# Designing a nanobody against an SMI1 / KNR4 family protein

The target was an SMI1 / KNR4 family (SUKH-1) protein from Chitinophagaceae.

Target sequence: MDKLSQIEWEDKILLPQIYKDFYRRCSRSIPAGLVGTDLRNYYPDLNKGAIELLEDDGAEIFLDSNDFVFMMHQGYMFWYFKADGNPDPIVFGYHENRLEPDNMGCFSNFIKEFL

Starting nanobody, numbered sequentially along the chain: QVQLVESGGGLVQAGDSLRLSCAASGRTSSLKAMAWFRQAPGKEREFVAAIILPAGIAYYADSVRGRFTISKDNAKNTVNLRMNSLKSEDTAIYYCAAATEPPGDGIYNEEFYDYWGQGTQVTVSS

Co-folded model of the target and the binder:
């Protein structure tokens, strides 16, 4: 079972095709702008780390079962989208001590700088 | 082709907060990263913080992590450095820098940055 199928099965979610394409692209080589950033390619469960950061900050942000964390940077930033069937979901970003997520725009636009 | 202008420096007391801004002008669409470096009297210039554009991935020196926050104004080519819990050792000239290539591992190294501002003085008194 490939890692993407394993993630979908274990988390009971359906990931958008554009995310799957991004995942596969990053498996071949990590873009320079993502050096030092944890991706699902090597860290299959990033939601736990994001929840721990939110708890450490005392943030009242709740990540539910449809919130899919796909990037985490050095323990103080993470990015997620809702895996709710939208083919091009909005990306939200969080930086430690912000206590609120930032809207980063749709996934397709967010990843253009890395491709 | 790119000009960087820092602002927001000044004299503050230990424990205070201060916000520096760096405005970029010219061919700013080519910028892939912006950073802050600082130089205290008698010391080499050192990395403080950087941000990858436009995604906003932030990097910090260990000495400022948790106290300083780098951010980009989405409507402008302006990068801000919010400095909280300032200490006397933060006293330095702060320089804005920008790069046209993603620096990768080199984001911490001043040699990867193509454009530099003239600097703004931050003085923290006890």

Binding was never measured, and all structures and effects described here are computed predictions.

## CDR2 and the target's strands

The first variant carried A58->P, and predicted affinity fell sharply. In the starting design, the backbone of A58 in the binder's CDR2 formed hydrogen bonds with H73 and Y76, both on target strands. With proline, the nanobody could not be placed reliably. Proline has no amide hydrogen to donate and restricts backbone geometry, either of which could have disrupted this pairing. The starting design remained the incumbent, the best design so far.

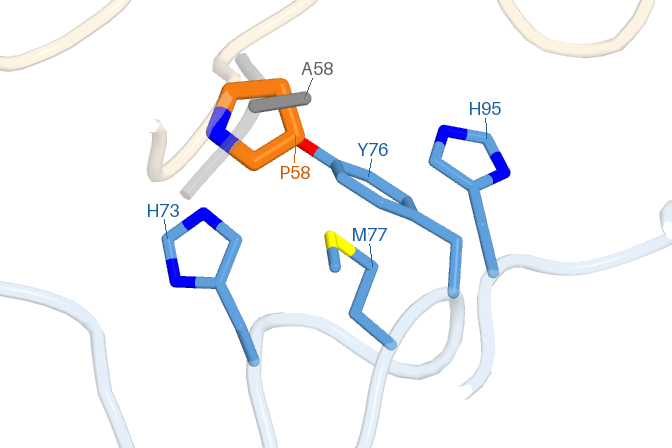
A58->P near target H73, Y76, M77 and H95, with the old side chain in gray, the new one in orange and target residues in blue. Here and below, any dashes link polar atoms that lie close in one sampled model; the text follows the consensus of the predictions, so the two can differ.

The pair P54->I/A58->G was computed to be strongly unfavorable. Binder P54 had rested against target E113, and A58 had supplied the backbone bonds, but the variant yielded no trustworthy complex. Glycine can make the same bonds as alanine, although its flexibility may have loosened the strand. The branched isoleucine could equally have been responsible.

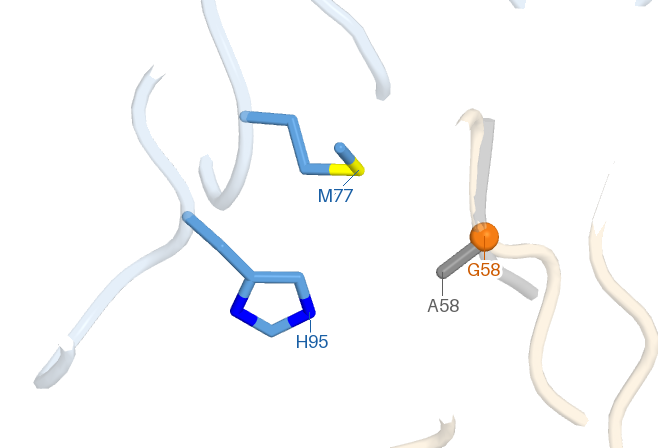
A58->G beside target M77 and H95.

With G56->V/A58->S, predicted binding was again greatly reduced. Binder G56 had only grazed target M77, and the variant had no dependable binding position. Valine may have been too bulky for this turn, or serine's hydroxyl may have interfered with the bonds at position 58. The two effects could not be separated.

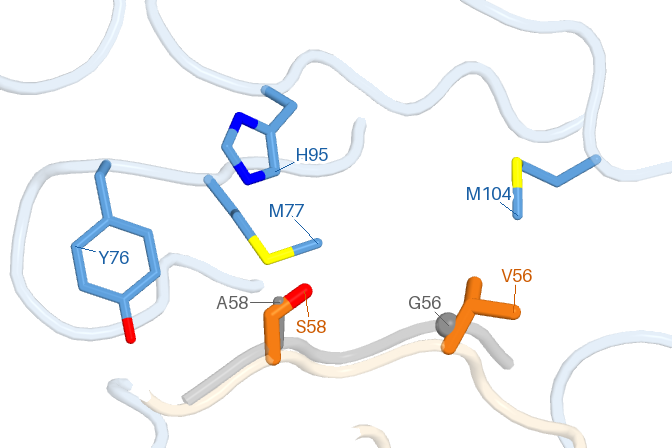
G56->V/A58->S among target Y76, M77, H95 and M104.

## CDR3 and Y59 around target residues 32 to 35

G104->S left predicted binding essentially unchanged. The glycine, in the binder's CDR3, had brushed target A32, whereas serine made no lasting contact. Elsewhere, binder I52 settled against target G33. A small polar side chain thus appeared tolerable but offered no advantage, and it was not retained.

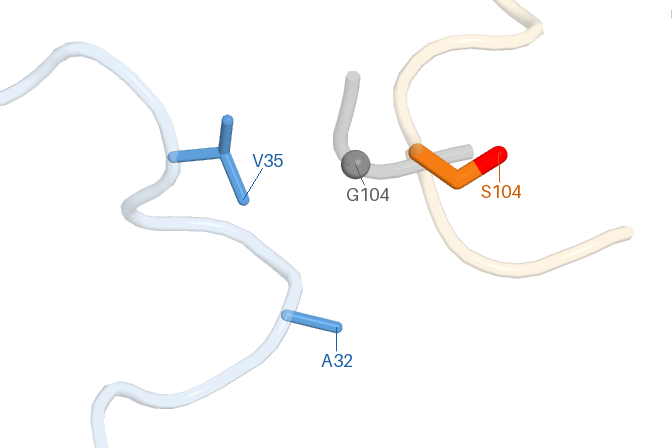
G104->S near target A32 and V35.

The variant L53->D/Y59->K scored far below the incumbent. Binder L53 had no persistent contact with the target, while Y59 lay against target H73 and hydrogen-bonded to the backbone of V35. No reliable complex emerged for the variant. Loss of the aromatic ring was a plausible cause, but aspartate might also have disturbed the loop from within.

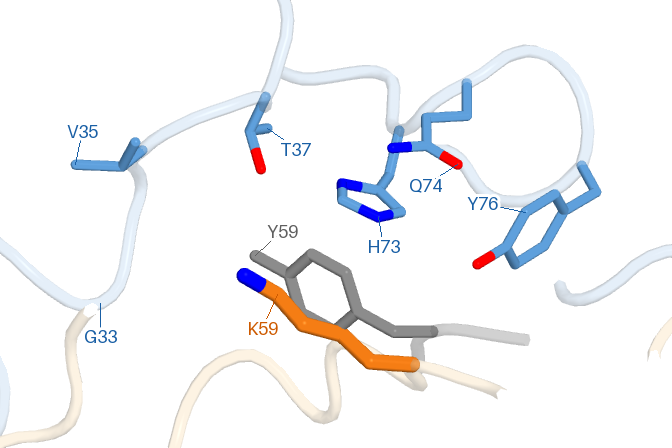
Y59->K among target G33, V35, H73 and Q74.

For Y59->G/G104->T, the predicted effect was strongly negative. Glycine removed the side chain that had reached target H73 and V35, and threonine added a branched group where G104 had skirted A32. The nanobody's placement became uncertain. Since serine had been tolerated at 104, the missing tyrosine was the likelier cause, though this was not isolated.

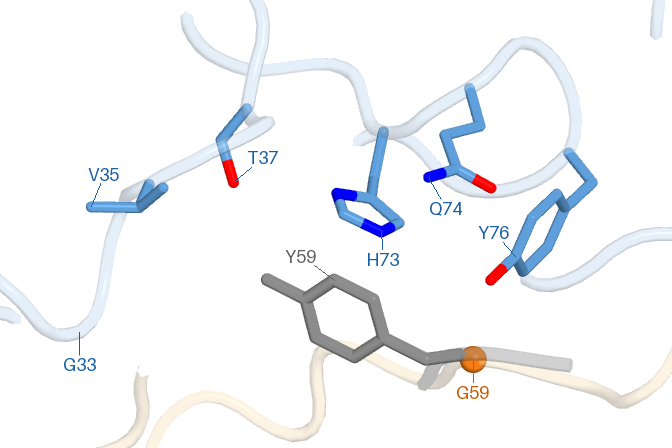
Y59->G with target V35, T37, H73 and Q74.

When G104->K was tested alone, predicted affinity fell. Lysine, like glycine, made only a glancing contact with target A32, so the contacts did not explain the decline. A long, charged side chain may have suited this loop less well than a small one.

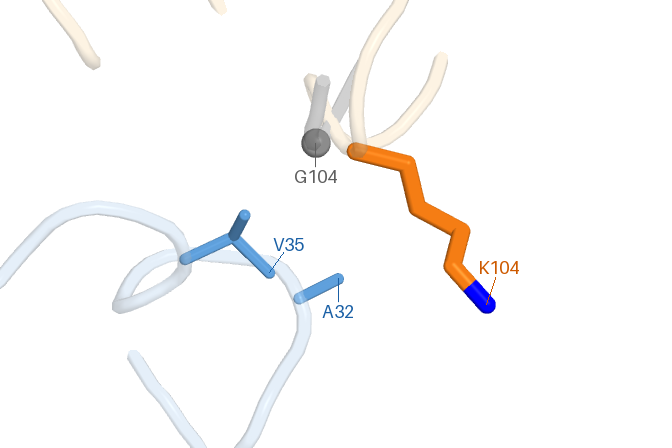
G104->K near target A32 and V35.

The substitution P102->M improved predicted binding. Proline in the binder's CDR3 had scarcely reached target A32, whereas methionine lay against both A32 and G33. These small helical residues leave the backbone exposed, and a flexible, nonpolar side chain was probably well suited to covering it. This variant became the incumbent.

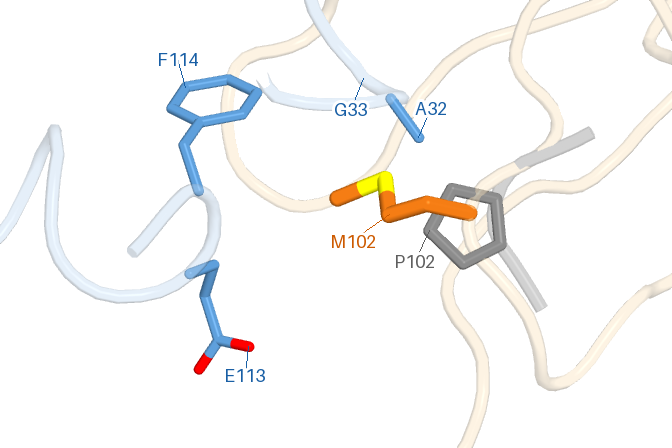
P102->M with target A32, G33, E113 and F114.

## CDR2 between the helices and strands

On that background, P54->A/A99->S was computed to be favorable. Binder A54 kept the contact that proline had made with target E113 and added one with F114, while binder I52 came to rest on target G33. Neither residue at position 99 engaged the target consistently. Replacing the rigid proline may have let CDR2 sit closer to the helix, although an indirect contribution from serine could not be excluded. Both substitutions were carried forward.

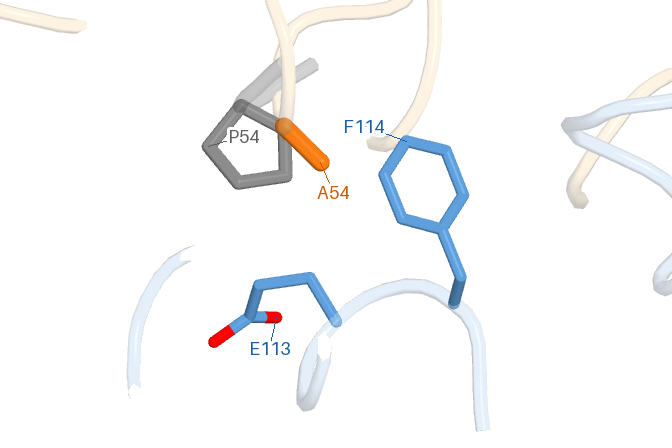
P54->A beside target E113 and F114.

A58->L lowered predicted affinity steeply. The incumbent's alanine still bonded through its backbone to target H73 and Y76, but the leucine variant could not be positioned with confidence. A larger side chain probably prevented the close approach those bonds require. Together with the earlier variants, this suggested that position 58 needed a small residue with ordinary backbone geometry.

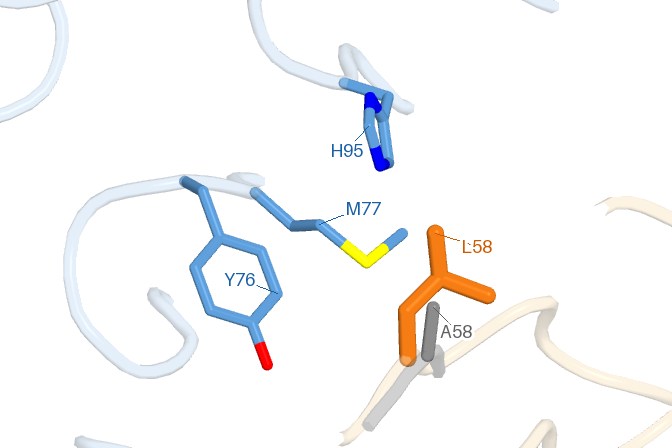
A58->L near target Y76, M77 and H95.

The combination I52->M/Y108->N scored below the incumbent. Binder M52 preserved isoleucine's contact with target G33 and also reached F114, but binder A54 lost its own contact with that ring. In CDR3, asparagine gave up the faint contact between Y108 and target Q74. Methionine may merely have displaced a neighbor from F114, though either substitution could have caused the decline.

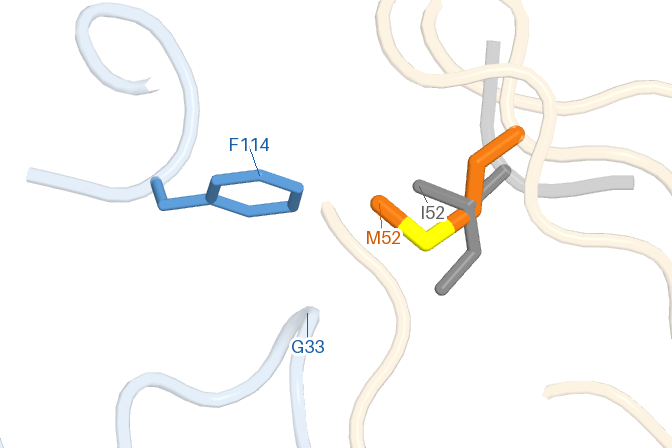
I52->M between target G33 and F114.

## The CDR2 turn and its flanking residues

Predicted affinity rose with A55->G/P103->D. Binder A55 had leaned on target F110 and F114; glycine surrendered those contacts and formed a backbone hydrogen bond with target W79. In CDR3, aspartate lightly touched target A32, which proline had not steadily reached. Glycine's conformational freedom may have allowed the turn to present its backbone to the tryptophan, but its contribution was not tested alone. The pair joined the incumbent.

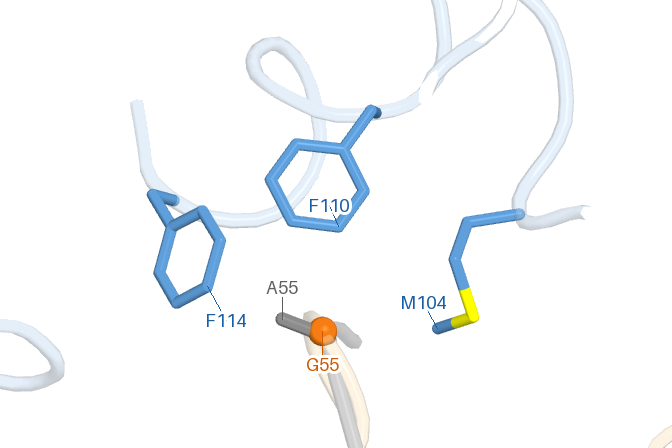
A55->G near target M104, F110 and F114.

A54->K had a large negative predicted effect. Lysine still touched target E113, but no salt bridge appeared despite their opposite charges. The contact with target F114 disappeared, as did the bond from binder G55 to target W79. The long side chain probably shifted the turn away from a surface that alanine had fitted closely.

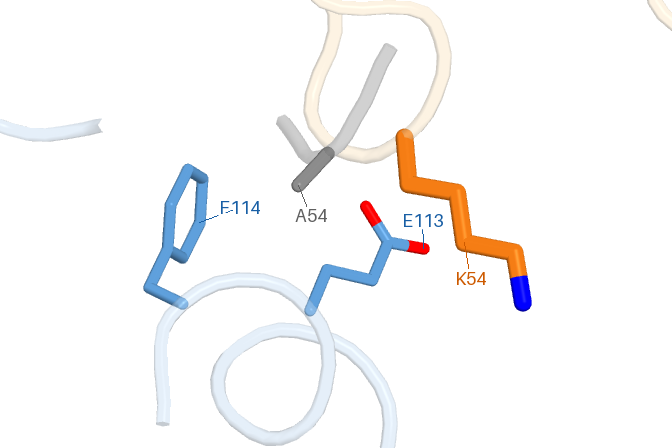
A54->K beside target E113 and F114.

G56->M/I57->H was computed to be highly unfavorable. Binder I57 had nestled among target H73, W79 and F114, while G56 lay at the fringe of M77. The variant had no credible docked arrangement. Histidine was probably a poor replacement for a hydrophobic side chain among these rings, and methionine may have crowded the turn. Either could have been sufficient.

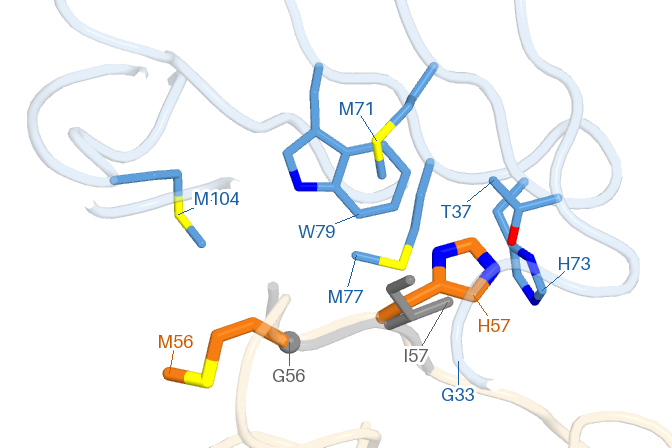
G56->M/I57->H laid onto the earlier design's pose, with target H73, M77 and W79 among the residues drawn.

With Y59->Q, predicted binding was reduced. The binder's tyrosine had lain against target H73, whereas glutamine hydrogen-bonded to H73 and Q74. Meanwhile, binder Y108 lost the hydrogen bond it made to Q74 in the incumbent. The new polar contacts apparently did not compensate for that bond and the broad aromatic surface, so tyrosine was retained.

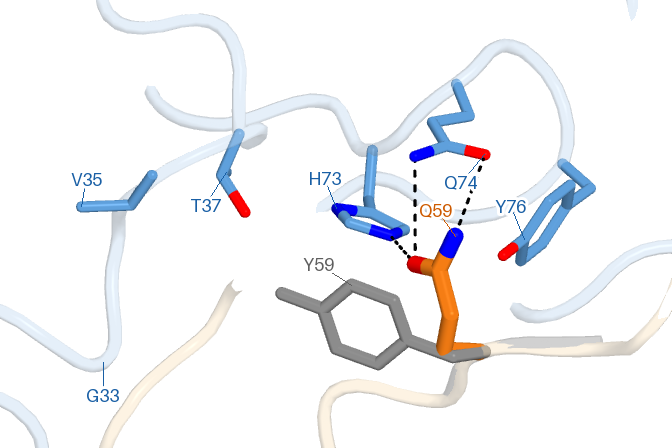
Y59->Q among target V35, T37, H73 and Q74.

## The complete interface

The best design carried P54->A/A55->G/A99->S/P102->M/P103->D. It scored far above the starting nanobody, and its interface was predicted with confidence.

Final sequence: QVQLVESGGGLVQAGDSLRLSCAASGRTSSLKAMAWFRQAPGKEREFVAAIILAGGIAYYADSVRGRFTISKDNAKNTVNLRMNSLKSEDTAIYYCAASTEMDGDGIYNEEFYDYWGQGTQVTVSS

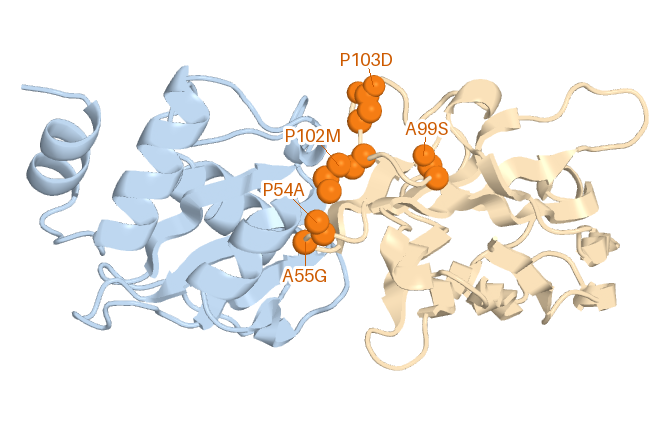
The final complex, with the target in pale blue, the binder in pale orange and side chains that differ from the start as orange spheres.

For this target, the predictions favored a closely fitting CDR2 with small residues in its turn. A54 lay against target E113 and F114, while the backbones of G55 and A58 bonded to target W79 and to H73 and Y76, respectively. Larger side chains flanked A58: hydrophobic I57 among target H73, W79 and F114, and aromatic Y59 against H73. I52 covered target G33. The framework residues Y60 and R65, which were never varied, both contacted target Y76; Y60 also lay against and hydrogen-bonded to H95, and R65 formed a salt bridge with E96.

In CDR3, the predictions favored a flexible hydrophobic residue at 102, where methionine ultimately met target G33 and F114. They also favored a small residue at 104, where glycine made a backbone hydrogen bond with target A32. Binder Y108 added a hydrogen bond to target Q74.

The predictions argued against proline or leucine at 58, lysine at 54 or 104, and glutamine at 59. Replacing G56 or I57 also looked risky, although that evidence came only from paired substitutions.